Q: The target is a DUF86 domain-containing protein from Massilia glaciei.

Target sequence: METMITDPDTAKKINALLLEVSRLLDASAGIMAESACSASEKSNYISVVGQLLSIIGLDALNEIYKMHPHLLPDGYYLPGAGQE

Starting nanobody, numbered sequentially along the chain: QVQLQESGGGLVQAGGSLRLSCAASGHTFSVRTMGWFRQAPGKEREFVGAIILASDATSYADSVKDRFTISRDNAKNTVYLEMNNLKPEDTAVYYCAARPSAAMITPKEEEYNYWGQGTQVTVSS

Here is the predicted structure of the unmutated complex.
Amino acid sequence: METMITDPDTAKKINALLLEVSRLLDASAGIMAESACSASEKSNYISVVGQLLSIIGLDALNEIYKMHPHLLPDGYYLPGAGQE
Amino acid sequence: QVQLQESGGGLVQAGGSLRLSCAASGHTFSVRTMGWFRQAPGKEREFVGAIILASDATSYADSVKDRFTISRDNAKNTVYLEMNNLKPEDTAVYYCAARPSAAMITPKEEEYNYWGQGTQVTVSS
């Protein structure tokens, strides 16, 4: 795969922002899970959040951590390395 | 409210295999990652591994990597821990845990909101 971000300071800043975006997306799924919405609506929305988090994790964060492994939070792993 | 119930624990000889199950019930829309922890006598509870339910993506602690496998059933409310090539040091109470986040797998127990009561696994030499 092509190197996404080689500059360490840039990688650090973007990593922090992507982790925060991931937290916000999770929060929105939590709102839906606790809502009065139908089971079908909950399932559909939470599935969309899952897809967004997979793209962020596998296509952006995982690529950052390959170049800058020290930015990965202690003990955390991104799931299933995609080979694309 | 989410309830988690582990099953499948027991006594097994070293080198053997065992499969644990964890069933989630209640408000399962809040169950987005399910994981396994264990606590050996006199030790801190430690992360074993977890699975993100939306993607089936998994991660494992180094001590169990390549020996343990986490999977789930088609209903998406039950996960399994398949333990192979068991060693006496795997002896512990195994806990199922769940969290409402699918962002990253975390080994930090304080990030898991729901816990089972635990099931004993004893590996004899």

A: All structures and binding changes here come from computation rather than measurement.

Q: What do H27Y, F29W and I52V do to the starting nanobody?

A: Computed binding goes down. In the starting CDR1 loop, H27 hydrogen-bonds to the target's A33 backbone and E34, while F29 rests against target residues including K42 and I46. Binder I52 has no steady contact. The variant cannot be placed reliably, so the cause is unclear, and the starting design remains the baseline.

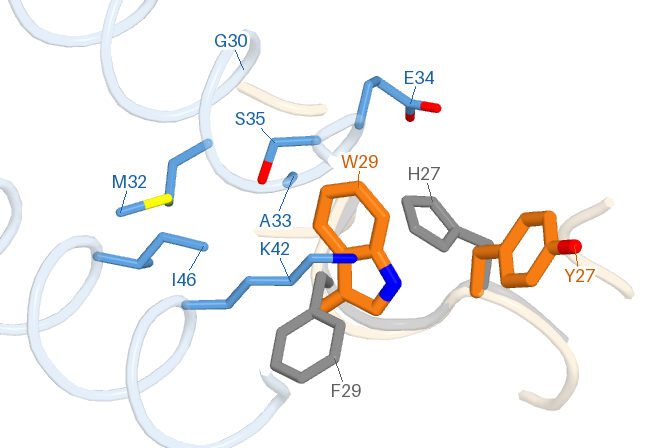
F29W and H27Y are overlaid on the earlier pose near target A33, E34 and K42, with old side chains gray, new ones orange and target residues blue. These views use one predicted model apiece and draw its polar contacts as dashes; the text follows the consensus of the predictions, so the two can differ.

Q: What about R32Y with N113D?

A: This pair lowers computed binding. Tyrosine cannot reproduce the salt bridge from binder R32 to target D26, while binder N113 has no consistent partner to lose. No dependable pose emerges to show which edit matters.

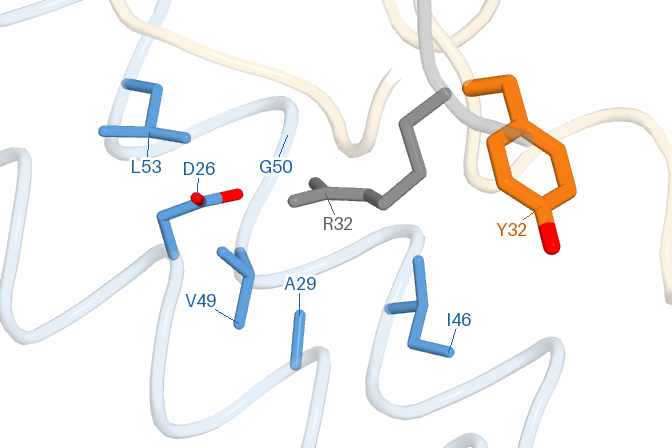
R32Y is shown with target D26, A29 and I46.

Q: And S59G with S101N?

A: Computed binding falls. In the baseline, binder S59 lies against target Y77, and binder S101 hydrogen-bonds to target D26. Either contact may suffer, but the variant's placement is too uncertain to tell.

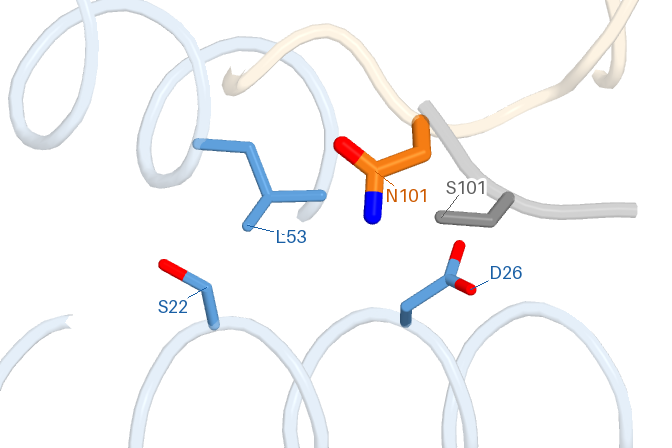
S101N appears beside target S22, D26 and L53.

Q: How do A102M and P107S, both in CDR3, fare?

A: Computed binding goes up sharply, and this becomes the baseline. M102 keeps its backbone hydrogen bond to target D26 and reaches target I46, V49 and G50, a nonpolar helix surface suited to a long, flexible side chain. Where proline rested on target G75 and Y76, S107 hydrogen-bonds to the G75 backbone and touches Y77. Unlike proline, serine has both a backbone NH and a hydroxyl to donate. Binder S59 also gains a bond to the target's L78 backbone. Either edit, or both, could drive the gain.

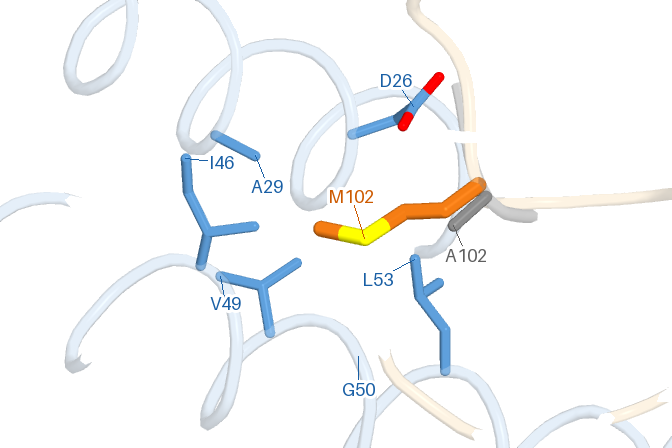
A102M is shown among target D26, I46, V49 and G50.

Q: From that baseline, what happens with F29H and K108Y?

A: Computed binding drops. H29 retains most of phenylalanine's neighbours and hydrogen-bonds to target S43. Y108 extends lysine's contact with target Y76 to D74 and G75. However, binder H27 loses its bond to target E34, and binder K65 leaves target Q83, so the losses may outweigh the additions.

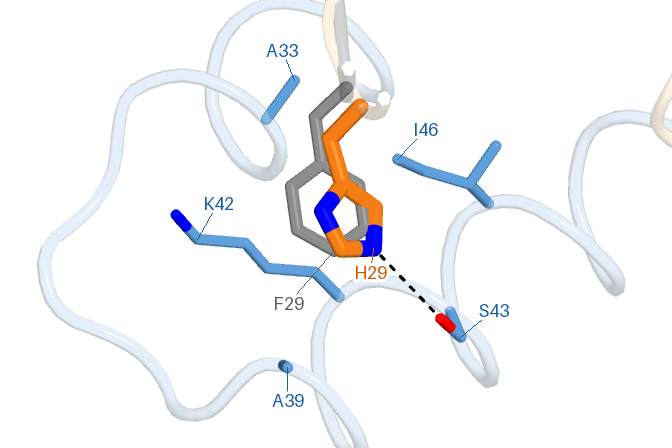
F29H is drawn with target A33, K42 and S43.

Q: What comes of A54I, S55E and T106N?

A: They send computed binding down. In CDR2, two glancing contacts give way to I54 against target S47 and E55 against target S54. N106 stays on target Y76 but lacks threonine's hydrogen bond to the G75 backbone, and binder K108 slips off Y76. A looser hold on that target loop is a plausible cause.

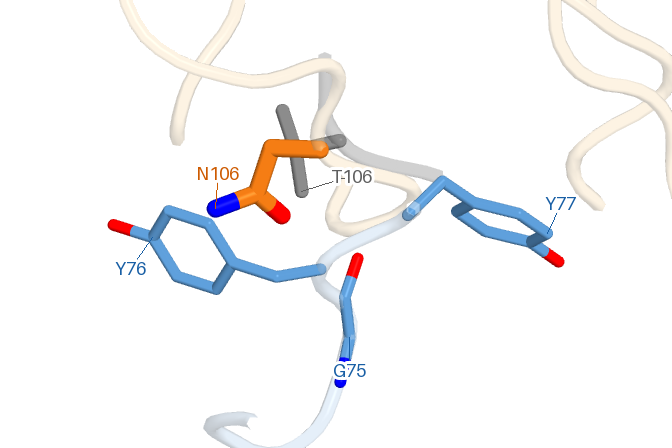
T106N appears with target G75, Y76 and Y77.

Q: Suppose the edits are S55L and M104Q?

A: Computed binding declines. L55 covers target G50 and S54, where serine only grazed S54. Q104 still meets target Y76, but a polar amide may suit that ring less than methionine does. Binder K108 also loses its contact with the ring.

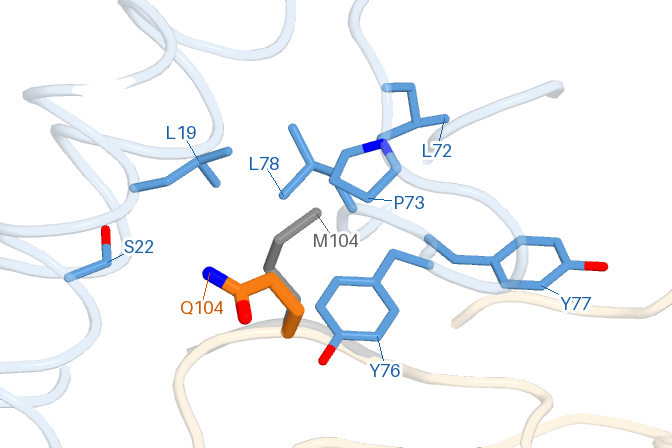
M104Q is shown near target L72, P73 and Y76.

Q: How about T58L with T106I?

A: Computed binding goes down steeply. L58 turns a faint contact into a backbone bond with target G80. I106, lacking threonine's hydroxyl, bonds to target G75 through its backbone and moves from Y76 to Y77. The backbone bond to target Y77 passes from binder I105 to M104, which suggests an unfavorable slip in how the two loops align.

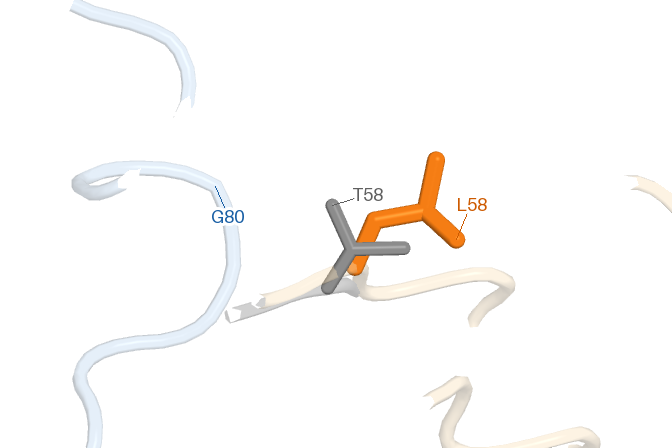
T58L is drawn beside target G80.

Q: What do A54S, S59V and M102L give?

A: A large fall in computed binding. Binder A54 only brushes the target in the baseline, but S59 bonds to the target's L78 backbone and M102 covers target I46, V49 and G50. Valine has no hydroxyl, and leucine is shorter than methionine and branched. Those are only possible reasons, since the variant has no trustworthy pose.

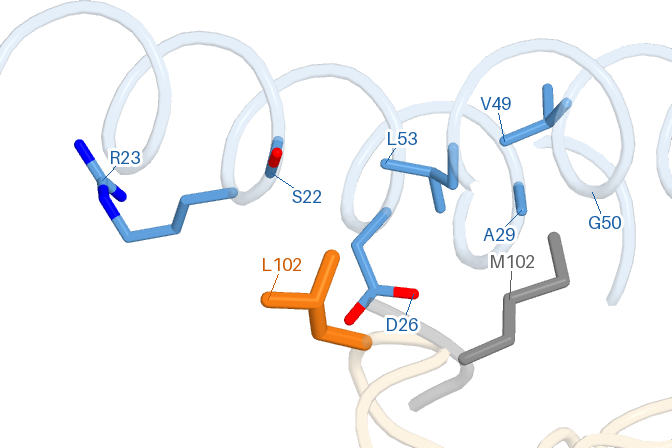
M102L is overlaid on the earlier pose near target D26, V49 and G50.

Q: And A54D with S101D?

A: Computed binding plunges. One aspartate replaces the serine that bonds to target D26, where like charges would probably repel. The other replaces an alanine near the target's nonpolar I46 and G50. The variant's position is unresolved, so both explanations are inferences.

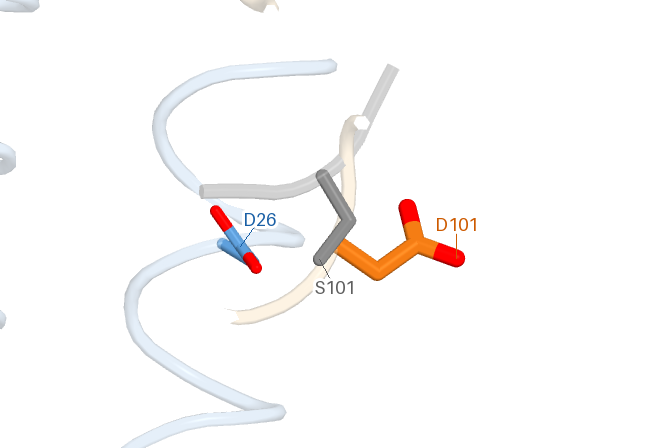
S101D is shown with target D26.

Q: What is the effect of A57W and T106F?

A: Computed binding goes far down. W57 adds target L58 to alanine's contact with P79, while F106 leaves target Y76 and holds G75 only backbone to backbone. The whole binder shifts, breaking the bonds from its S59 and I105 to the backbones of target L78 and Y77. One or both rings may be too bulky.

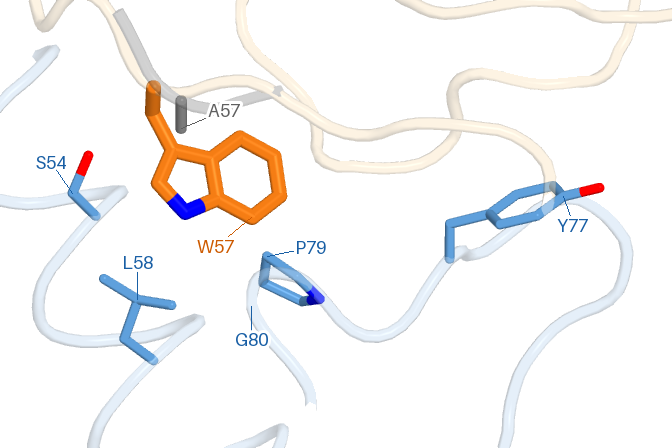
A57W appears among target S54, L58 and P79.

Q: Where does F29L with S55L land?

A: Below the baseline in computed binding. L29 keeps target K42 but gives up phenylalanine's contacts with A33, A39 and S43. L55 again reaches target G50 and S54. Both variants carrying S55L lose ground, though neither isolates it.

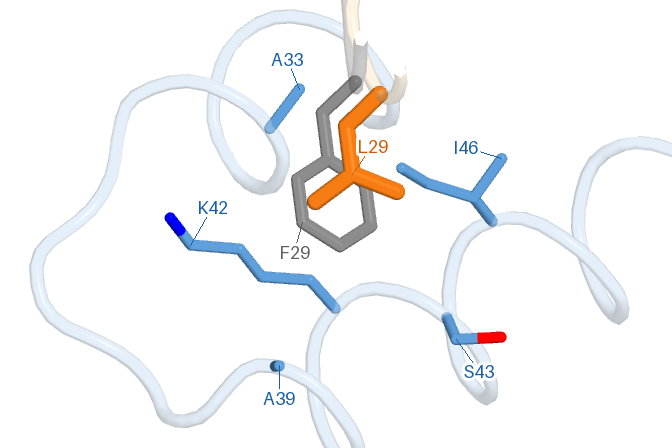
F29L is drawn with target A33, A39, K42 and S43.

Q: What does A57I do alone?

A: Computed binding goes up, and the edit joins the baseline. Alanine touched only target P79, whereas isoleucine spans from that loop residue to S54 and L58 on a target helix. A medium-sized hydrophobic side chain seems to fill the space between them, and here the gain belongs to a single edit.

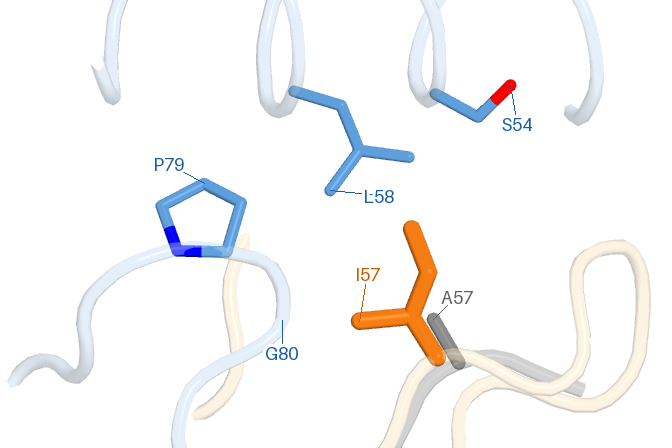
A57I is shown with target S54, L58 and P79.

Q: And S55T?

A: Computed binding holds about level, so the edit is not kept. Threonine meets target G50, where serine skimmed target S54. Binder Y60 gains a backbone bond with target A81, while binder A103 loses target L53. These changes appear to be minor or to cancel.

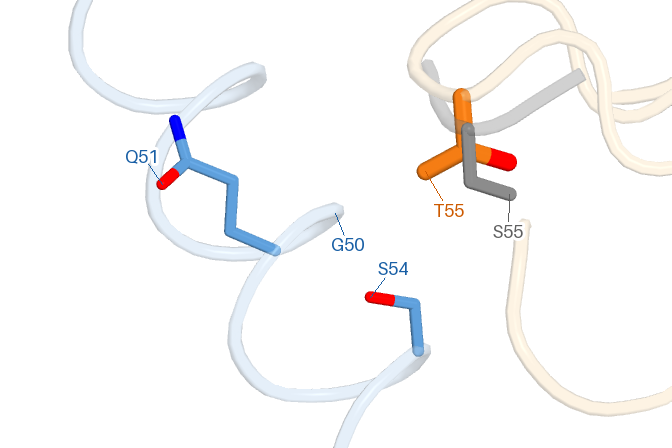
S55T appears beside target G50, Q51 and S54.

Q: How do F29S, R32L and A103F perform together?

A: Computed binding rises, making this the new baseline. Alanine 103 touched target L53, but F103 spreads across target L19, S22, R23, D26 and Y76, its broad ring linking helix and loop. L32 lies on the target's hydrophobic I46, whereas arginine in the preceding baseline lay on A29, without its original salt bridge. S29 trades phenylalanine's packing for a hydrogen bond to the target's A33 backbone. F103 looks like a major contributor, but the edits are not separated.

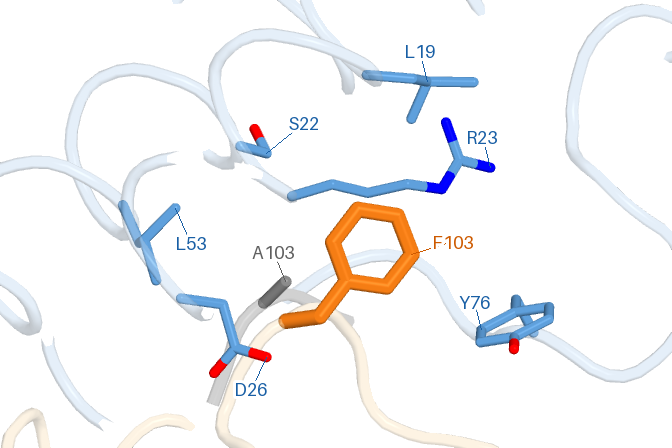
A103F is drawn among target L19, S22, R23, D26 and Y76.

Q: What follows from T58N, T106Q and S107Y?

A: Computed binding drops heavily. N58 preserves the backbone bond to target G80, and Y107 keeps serine's bonds to target G75 while touching more of that loop. Q106, however, loses threonine's bond to G75, and binder Y60 and K108 let go of target A81 and Y76. The larger side chains may crowd a closely fitted stretch.

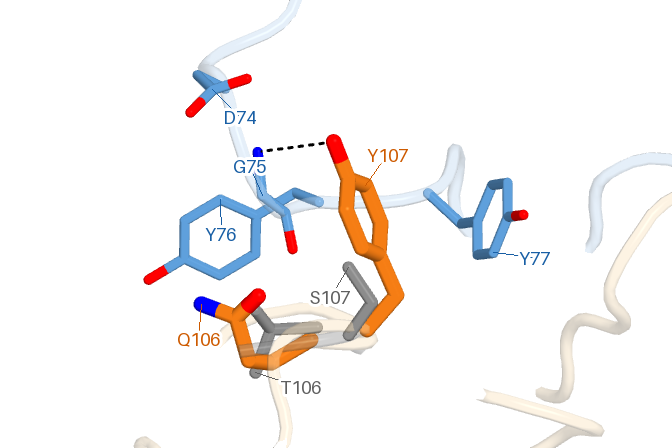
S107Y and T106Q are shown along target D74, G75, Y76 and Y77.

Q: What about S55G with F103K?

A: Computed binding goes down by a wide margin. Of the phenylalanine's target partners, K103 retains only D26, and it forms no salt bridge despite the opposite charge. G55 loses serine's light contacts, and binder S29 and S59 lose hydrogen bonds. This fits a preference for aromatic packing at 103, though glycine's flexibility could also contribute.

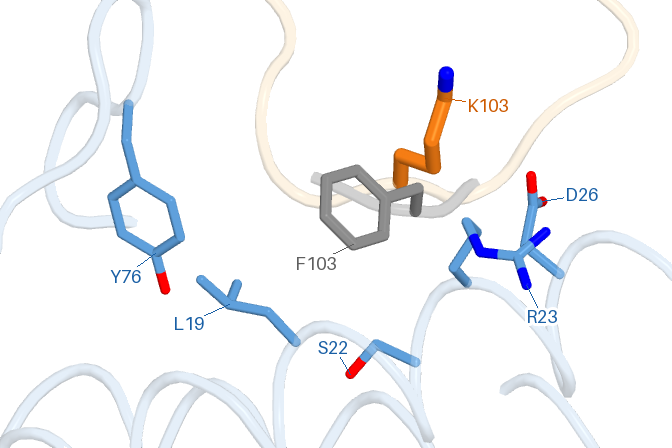
F103K appears with target L19, R23, D26 and Y76.

Q: How do I105L and S107A turn out?

A: They bring computed binding down. Both keep their backbone bonds, but L105 loses isoleucine's packing against target Y77, and A107 lacks serine's additional bond to target G75. Side-chain shape, the hydroxyl or both appear to matter beyond the backbone pairing.

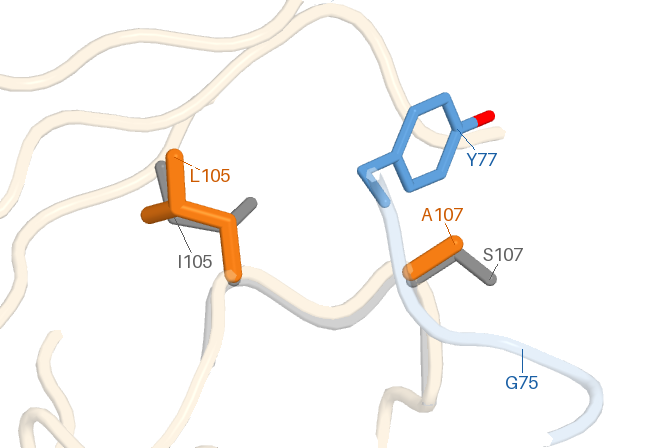
I105L and S107A are drawn with target G75 and Y77.

Q: And K108M?

A: Computed binding is essentially unchanged, and the baseline keeps lysine. Methionine leans on target Y76 just as lysine does, suggesting that this contact needs no positive charge.

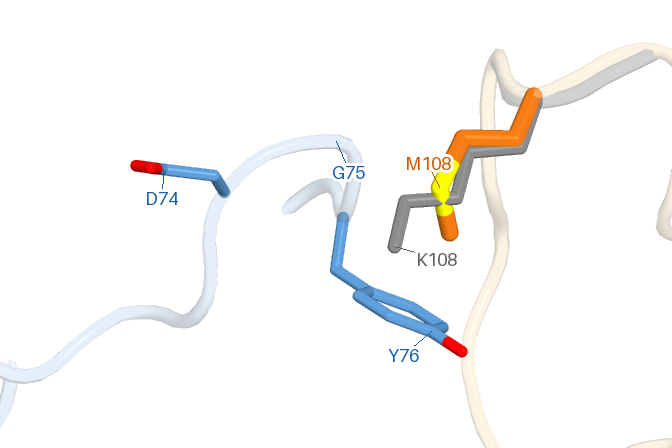
K108M is shown near target D74, G75 and Y76.

Q: Which design comes out best overall?

A: The one carrying F29S, R32L, A57I, A102M, A103F and P107S. Its computed binding is far above the start, and its interface is predicted with confidence.

Final sequence: QVQLQESGGGLVQAGGSLRLSCAASGHTSSVLTMGWFRQAPGKEREFVGAIILASDITSYADSVKDRFTISRDNAKNTVYLEMNNLKPEDTAVYYCAARPSMFMITSKEEEYNYWGQGTQVTVSS

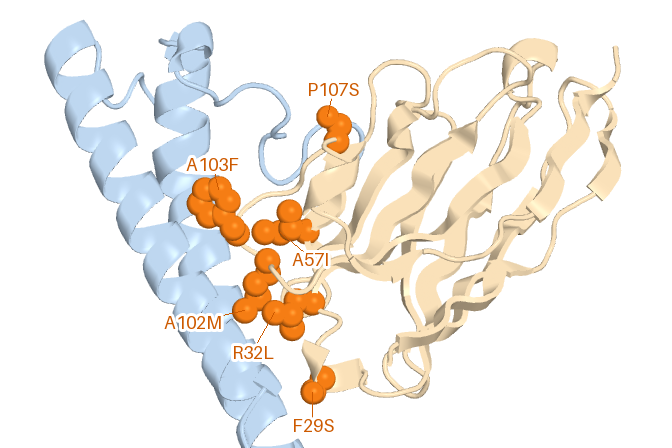
The whole final complex shows the target in pale blue, the binder in pale orange and side chains that differ from the start as orange spheres.

Q: What does this target want from a binder?

A: The predictions favor hydrophobic side chains against its helices: methionine at binder 102 for target I46, V49, G50 and L53, phenylalanine at 103 between target L19, R23 and Y76, and isoleucine at 57 between target L58 and P79. Only the benefit at 57 is isolated.

They also favor hydrogen bonds along the backbone of the target loop from G75 to A81. These come from small hydroxyl-bearing residues at binder 59, 106 and 107, and from the backbones of binder T58, Y60 and I105. Binder S101 and S30 supply neutral partners for the target's acidic D26 and E34. In CDR1, serine at 29 and leucine at 32 work alongside F103, and elsewhere the binder tolerates threonine at 55 or methionine at 108.

Judging from combined edits, the predictions disfavor acidic residues at binder 54 and 101, lysine at 103, glutamine at 104, and larger replacements for T106 that disturb its fit against target G75 and Y76.